# Refining a helical minibinder against a DUF2441 protein

The starting design is a 63-residue minibinder that lays its first helix across a DUF2441 domain-containing protein from Eubacteriales. All structures here are computed, so every effect on binding is a prediction, not a measurement.

Target sequence: MITLSLKAKVSMSHLLLKETFDKFSFIEADITTFNRFTIDGFLQKDFFDEQPAEAHARWKDIREHCFRIIRGQRTPLNFKIVLSLAPSHFDAFLKKEQLTGFTAGDIQGLYLNFHYDGTDLHCITGTSLRTFTLDKSLEHAWDQYVRSFLLESDLDTSVSV

Starting design: SREEIERLEQEARETYFQILPLQMDLKEAGGGEARAIRQRIRELRGTVRAIEARLRILRAALQ

Folding the sequences together gives this model.
């Protein structure tokens, strides 16, 4: 787990307007403006004629709703947006990182937690496994993946200690 | 048309997004800088209002 300090204005543009995060799974949002808005990314299977392949929406499908909540006369007081690597990408990630001790089925989520406190924006990484292990190689690989991804988008200013 | 509605919705979103960083800057600005930022926000809000008025006309025509 690492905490990355982000360029707030640029990163909010990438989250809310650009396609930078669109292929990630959307887990949840909590946005405080004049009210507190919560959005659950878990798909309601009864809404669909055919069961969706993944349990959560993609950020692409939710981004506009979050933007509409955030736009207004004032900036938000705070927000939390939780994304994950999409499950359909778990196998490719494990293969690329040579993580032979893990399967995609072991992974519950590979998280990016965006936290805005009204002044500063941070990304906090996280991993969740369905099974217990003392092997930290997945966590370290995910931390490095997120750092590289944010650096390539020119969002990362520093790692918070 | 639906295509024109979608284009205007995108333009409104992009125009509003210019407002958001200015609102963040305004929290720390004072004096003449704050006045300039408020003026720019007013101009951008006027642009958004014009787009939204046109959208209301186009959406009504589709009903």
């Amino acid at each position: 787990m690492i905490t990355l300090s982000l360029k707030a204005k640029v990163s909010m543009s990438h989250l809310l307007l650009k396609e930078t995060f669109d292929k990630f799974s959307f887990i949840e949002a909590d946005i405080t403006t004049f009210n507190r808005f919560t959005i659950d990314g878990f798909l309601q299977k009864d809404f669909f004629d055919e069961q969706p392949a993944e349990a959560h929406a993609r950020w692409k499908d939710i981004r506009e709703h979050c933007f509409r909540i955030i736009r207004g006369q004032r900036t938000p007081l705070n927000f939390k947006i939780v994304l994950s690597l999409a499950p359909s990408h778990f196998d490719a990630f494990l293969k690329k990182e040579q993580l032979t001790g893990f399967t995609a089925g072991d992974i519950q989520g590979l998280y990016l937690n965006f936290h805005y406190d009204g002044t500063d924006l941070h990304c906090i990484t996280g991993t969740s496994l369905r099974t217990f292990t003392l092997d930290k190689s997945l966590e370290h690989a995910w931390d490095q993946y997120v750092r590289s991804f944010l650096l390539e988008s020119d969002l990362d200013t520093s790692v918070s200690v | 048309s639906r295509e024109e509605i979608e284009r205007l919705e995108q333009e409104a979103r992009e125009t509003y997004f210019q407002i958001l960083p200015l609102q963040m800057d305004l929290k720390e600005a004072g004096g003449g800088e704050a006045r300039a930022i408020r003026q720019r926000i007013r101009e951008l809000r006027g642009t958004v209002r014009a787009i939204e008025a046109r959208l209301r006309i186009l959406r009504a025509a589709l009903q």

The binder's Phe17, Leu20 and Met24 cover the target's helical Met12, while Tyr16 lies against target Phe67 and Arg71. Binder Arg13 and Asp25 form salt bridges with target Glu64 and Lys9, respectively. Binder Gln23 and, from the second helix, Arg45 hydrogen-bond to the target loop around Gln73. Edits always refer to the binder.

## 1. Arg13Asn, Glu14Lys and Leu20Ala

This candidate underperforms the starting design in silico and has no reliable placement. Asparagine lacks the charge that pairs Arg13 with target Glu64, and alanine offers less cover for target Met12. Glu14 only grazes target Leu17. The edits' separate effects are unknown.

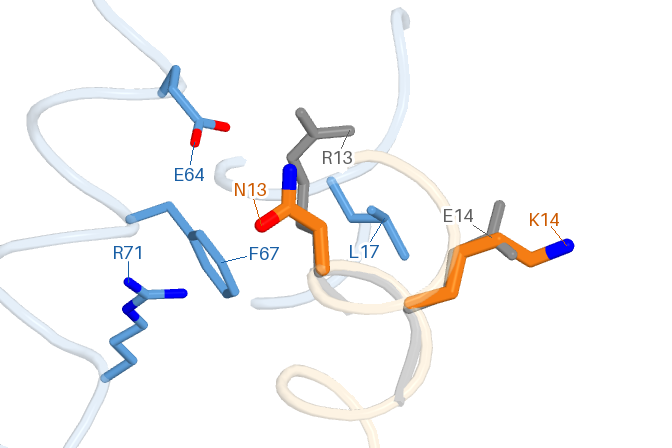
Arg13Asn and Glu14Lys overlaid on the earlier pose near target Leu17, Glu64 and Phe67, with old side chains gray, new ones orange and target residues blue. The close-ups each come from a single predicted structure, whose polar contacts are dashed; a bond that most other predictions lack is treated as absent in the text.

## 2. Met24Phe

Met24Phe leaves the ranking essentially unchanged. The ring keeps methionine's contacts with target Ala8, Lys9 and Met12 and reaches Thr75 and Tyr116. However, binder Arg13 loses its salt bridge and Leu20 trades target Met12 for Phe67, so gains and losses may cancel. The starting design stays.

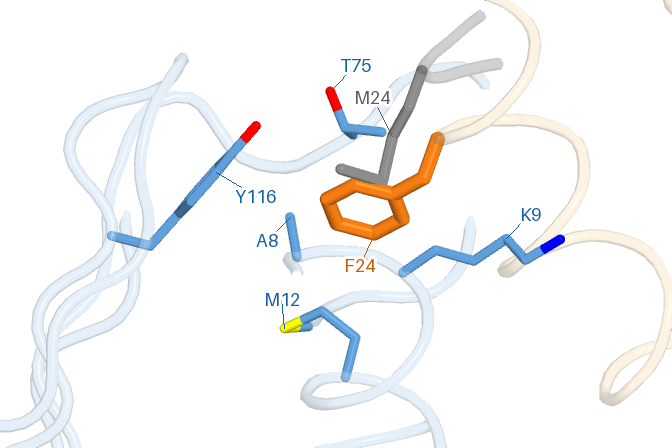
Met24Phe among target Ala8, Lys9, Met12, Thr75 and Tyr116.

## 3. Phe17Met

With Phe17Met, the modelled interface holds level. The flexible side chain keeps target Ser13 and Leu17 and exchanges Met12 for Phe67, while binder Arg45 loses a hydrogen bond to the Gln73 backbone. An aromatic ring seems unnecessary here, but the edit is not kept.

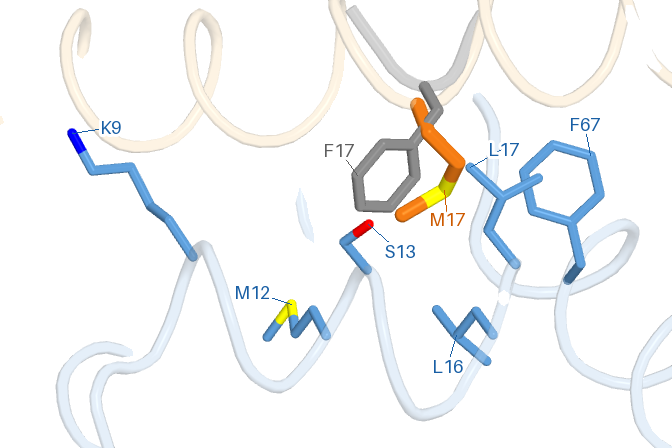
Phe17Met near target Met12, Ser13, Leu17 and Phe67.

## 4. Leu20Ile and Asp25Ser

Predicted affinity decreases, and the binder's position becomes uncertain. Isoleucine branches closer to the backbone than leucine and may fit target Met12 less well. Serine removes the charge facing target Lys9. Either could be responsible.

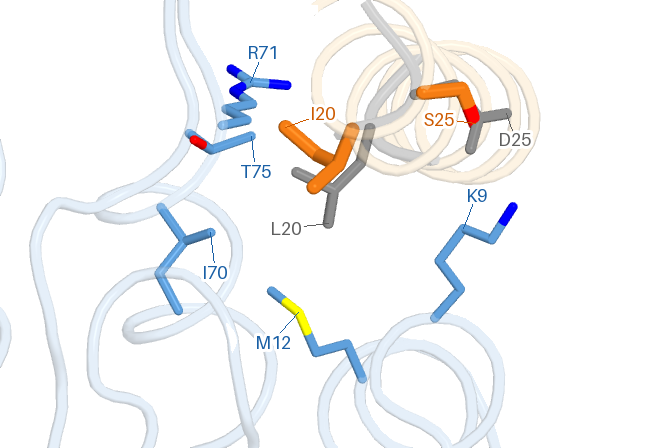
Leu20Ile and Asp25Ser overlaid on the earlier pose near target Lys9 and Met12.

## 5. Phe17Ala

This candidate ranks higher and becomes the best design so far. Alanine touches only target Leu17, giving up Met12 and Ser13, but binder Leu20 now reaches target Phe67 and Asp25 rests against Lys9. Removing the rigid ring may let the helix settle more comfortably.

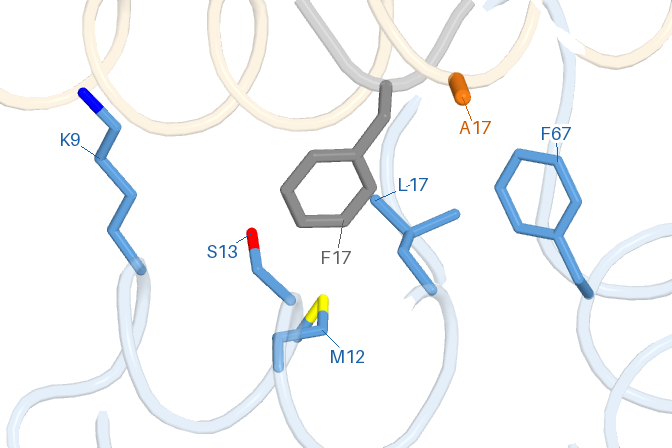
Phe17Ala near target Met12, Ser13, Leu17 and Phe67.

## 6. Arg13His, Tyr16Ile and Asp25Asn

The modelled interface deteriorates sharply relative to the Ala17 design, leaving no dependable pose. The edits remove the charges paired with target Glu64 and Lys9, along with the ring lying against Phe67 and Arg71. Which loss matters most is unresolved.

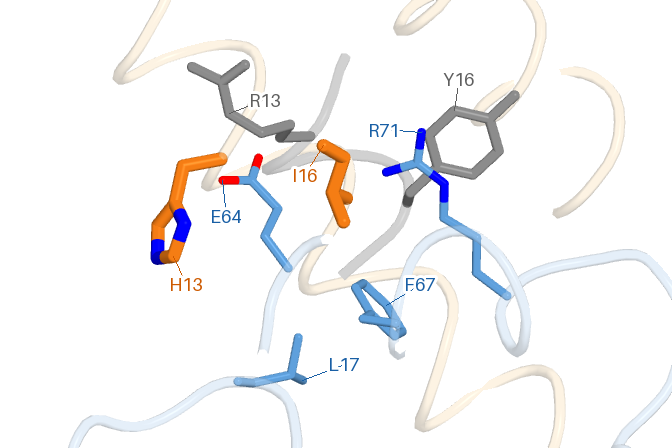
Tyr16Ile and Arg13His near target Glu64, Phe67 and Arg71.

## 7. Met24Phe

In the Ala17 background, Met24Phe ranks lower. Methionine here already contacts target Ala8, Lys9, Met12 and Tyr116, whereas the phenylalanine candidate cannot be placed with confidence. The contacts do not explain why a previously neutral edit now costs something.

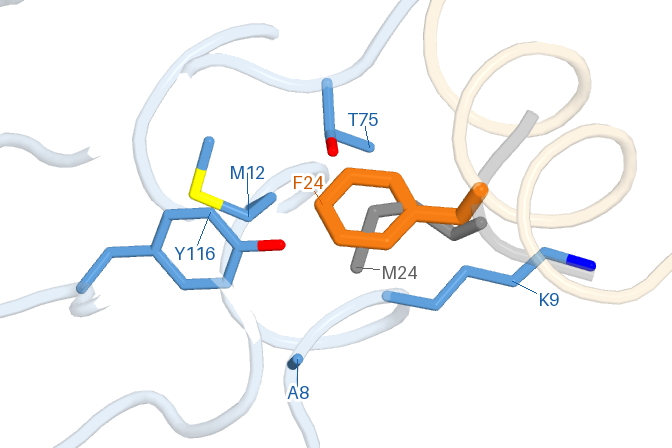
Met24Phe near target Ala8, Lys9, Met12 and Tyr116.

## 8. Arg45Ser

Arg45Ser alone causes a large decrease in predicted affinity, with no convincing bound arrangement. In the best design so far, this arginine reaches from the second helix to hydrogen-bond with the backbone of target Gly72 and Gln73. Serine is probably too short to secure that loop.

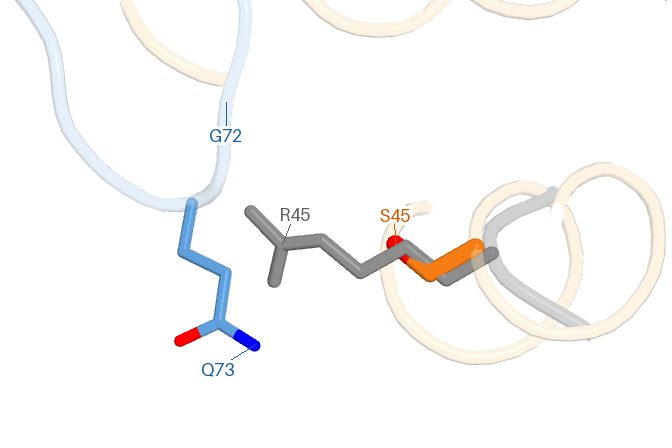
Arg45Ser beside target Gly72 and Gln73.

## 9. Tyr16His and Pro21Glu

Together these edits outperform the Ala17 design in silico, and both are carried forward. Histidine preserves the ring contacts with target Phe67 and Arg71. Proline touches only target Leu17 in that design, while glutamate also meets Lys9 and hydrogen-bonds to Ser13. Binder Leu20 gains target Ile70.

Replacing a mid-helix proline restores a backbone hydrogen-bond donor, and a negative charge should suit Lys9. Both are plausible benefits, but neither edit is tested alone.

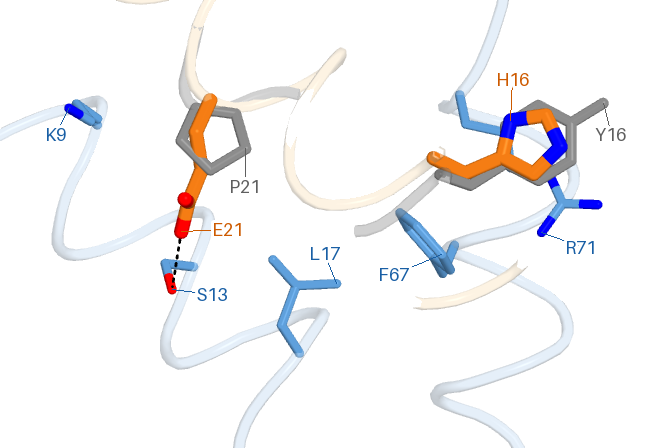
Pro21Glu and Tyr16His near target Lys9, Ser13, Leu17, Phe67 and Arg71.

## 10. Met24Phe

With His16 and Glu21 present, Met24Phe improves the modelled interface and joins the best design so far. Both side chains contact target Ala8, Lys9, Met12, Thr75 and Tyr116. Binder Lys27 gains Thr75, while Leu20 loses Met12 and Glu21 loses Ser13 and Leu17.

These shifts offer no clear explanation. Perhaps the ring fills the site better once the helix lacks proline. Its value evidently depends on the surrounding sequence.

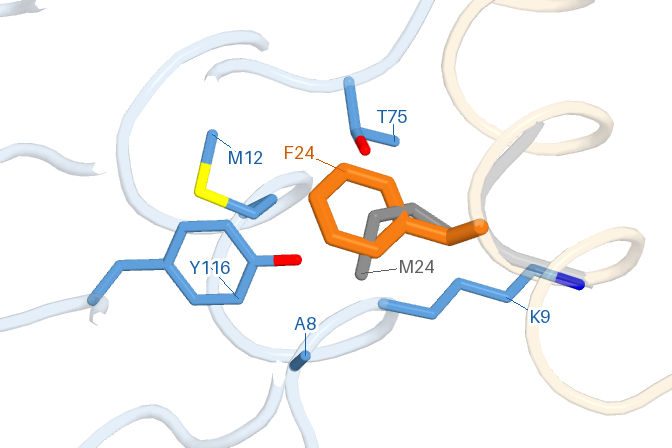
Met24Phe among target Ala8, Lys9, Met12, Thr75 and Tyr116.

## 11. His16Phe, Leu20Phe and Asp25Asn

This candidate ranks far lower. Phe16 retains histidine's partners, and Phe20 adds target Met12 and Leu16 to Phe67 and Ile70. Yet Asn25 reduces the Lys9 salt bridge to a hydrogen bond, binder Phe24 loses target Ala8, and Arg45 loses its bond to the Gln73 backbone. Crowding or the missing charge may outweigh the gains, which include new hydrogen bonds from binder Lys27.

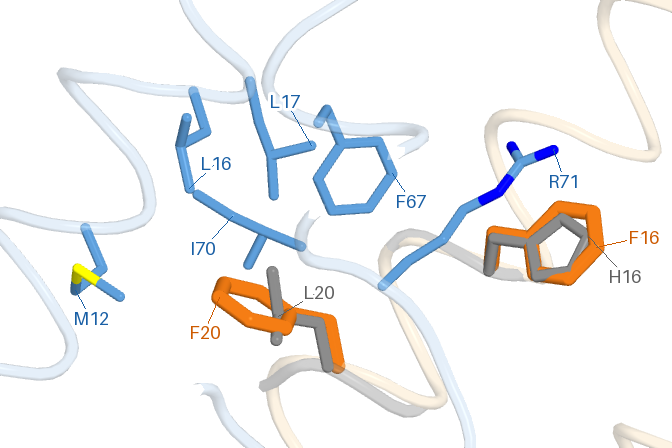
Leu20Phe and His16Phe near target Met12, Leu16, Phe67, Ile70 and Arg71.

## 12. Gln23Glu, Asp25Gly and Lys27Arg

Predicted affinity decreases steeply, and no trustworthy pose emerges. Gln23 hydrogen-bonds to the backbone of target Gly72 and Gln73, and glutamate lacks its amide donor. Glycine removes the partner for target Lys9 and tends to weaken helices. Arginine keeps the positive charge near target Arg74 and may disturb Lys27's bond to the Gly118 backbone. Any of these could contribute.

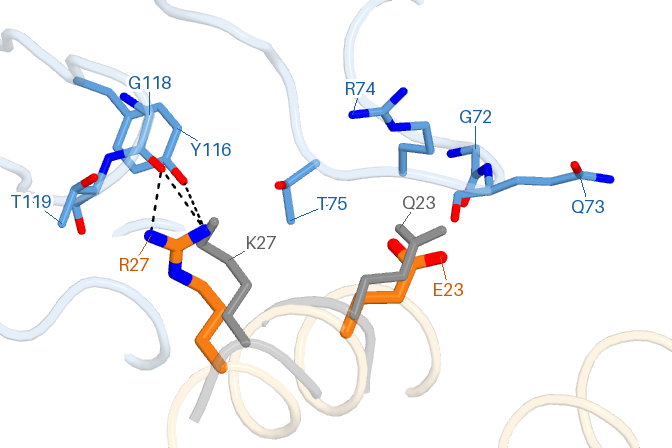
Lys27Arg and Gln23Glu near target Gly72, Gln73, Arg74 and Gly118.

## 13. Ala17Thr, Ile19Gln and Asp25Asn

The candidate underperforms by a wide margin in silico. The binder shifts: Thr17 only brushes target Ser13 and Leu17, and Gln19 meets Arg71, which binder His16 leaves. Binder Leu20 moves from target Phe67 and Ile70 to Met12 and Ser13, and Asn25 again replaces the Lys9 salt bridge with a hydrogen bond. The new seating appears poorer, though no single edit can be blamed.

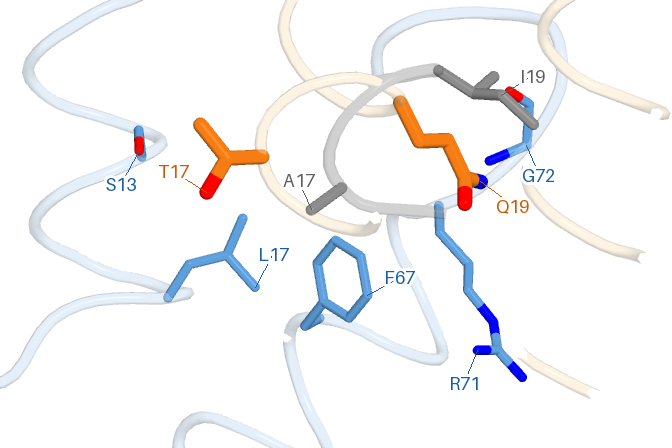
Ala17Thr and Ile19Gln near target Ser13, Leu17, Arg71 and Gly72.

## 14. Glu21Arg

Glu21Arg ranks lower than the best design so far. Both residues lie against target Lys9, but arginine puts a positive charge beside another. Repulsion is the likely cost.

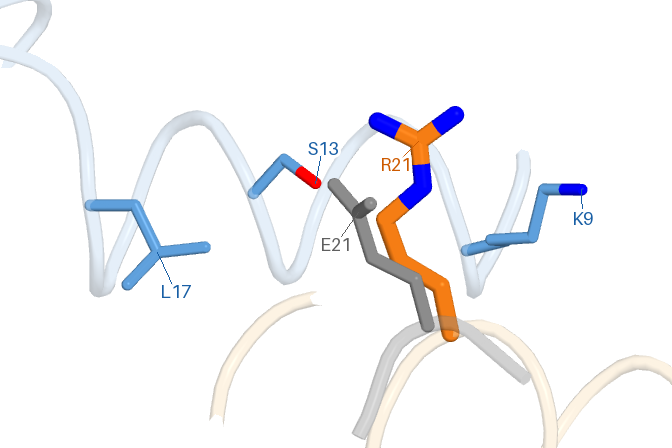
Glu21Arg near target Lys9, Ser13 and Leu17.

## 15. Phe24Trp

The modelled interface deteriorates with Phe24Trp. Tryptophan keeps all of phenylalanine's target partners and adds Pro76, so lost contacts are not the explanation. The larger ring may simply exceed what the site comfortably holds.

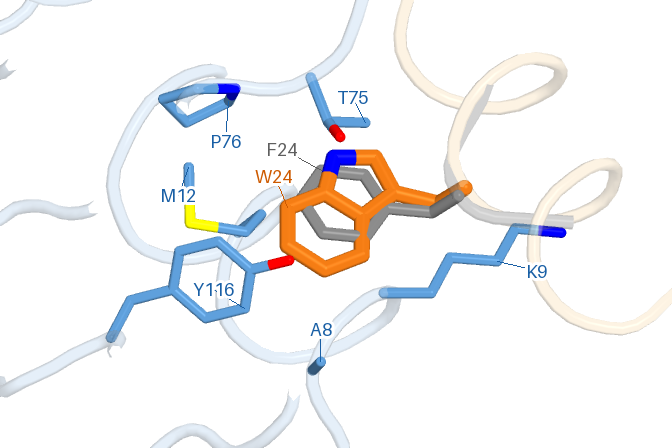
Phe24Trp among target Ala8, Lys9, Met12, Thr75, Pro76 and Tyr116.

## 16. Ala12Leu, Ala17Met and Arg59Tyr

Predicted affinity increases, and all three edits are kept. Where alanine touches only target Leu17, methionine also reaches Met12, Ser13 and Phe67. Binder Arg13 gains target Leu17, Leu20 trades Phe67 for Met12, and Lys27 hydrogen-bonds to Tyr116.

Methionine may fill the space without phenylalanine's rigidity, although it brings no gain in the starting design. Binder positions 12 and 59 make no consistent target contact but could affect the fold, so the credit remains shared.

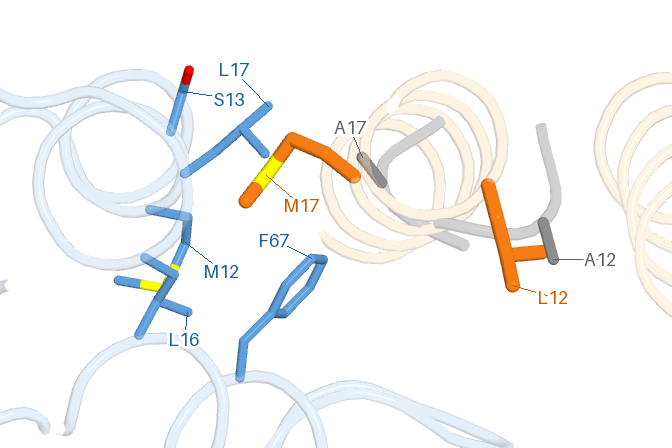
Ala17Met and Ala12Leu, with target Met12, Ser13, Leu17 and Phe67.

## The final design

Candidate 16 is the best overall, ranking far higher than the start, with a confidently predicted interface. It carries Ala12Leu, Tyr16His, Phe17Met, Pro21Glu, Met24Phe and Arg59Tyr.

Final sequence: SREEIERLEQELRETHMQILELQFDLKEAGGGEARAIRQRIRELRGTVRAIEARLRILYAALQ

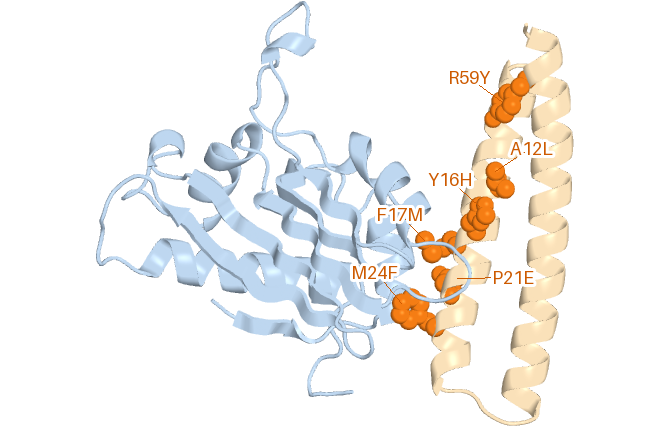
The final complex, with the target pale blue, the binder pale orange and side chains that differ from the start shown as orange spheres.

## What the target wants

The predictions favor a moderately sized hydrophobic core around target Met12, formed by binder Met17, Leu20 and Phe24. Position 17 also accepts alanine, and phenylalanine at 24 helps only in the background containing His16 and Glu21. A ring at binder position 16 covers target Phe67 and Arg71.

Around this core, they favor acidic binder residues at 21 and 25 facing target Lys9, and Arg13 opposite target Glu64. Binder Gln23 and Arg45 supply hydrogen bonds to the target's Gly72–Gln73 backbone, and Lys27 to Tyr116 and Gly118.

The clearest things to avoid are serine at 45, arginine at 21 and tryptophan at 24, each unfavorable as a single edit. Every candidate replacing binder Arg13, Leu20 or Asp25 also ranks lower, though always alongside other edits. Added contacts alone do not ensure higher predicted affinity.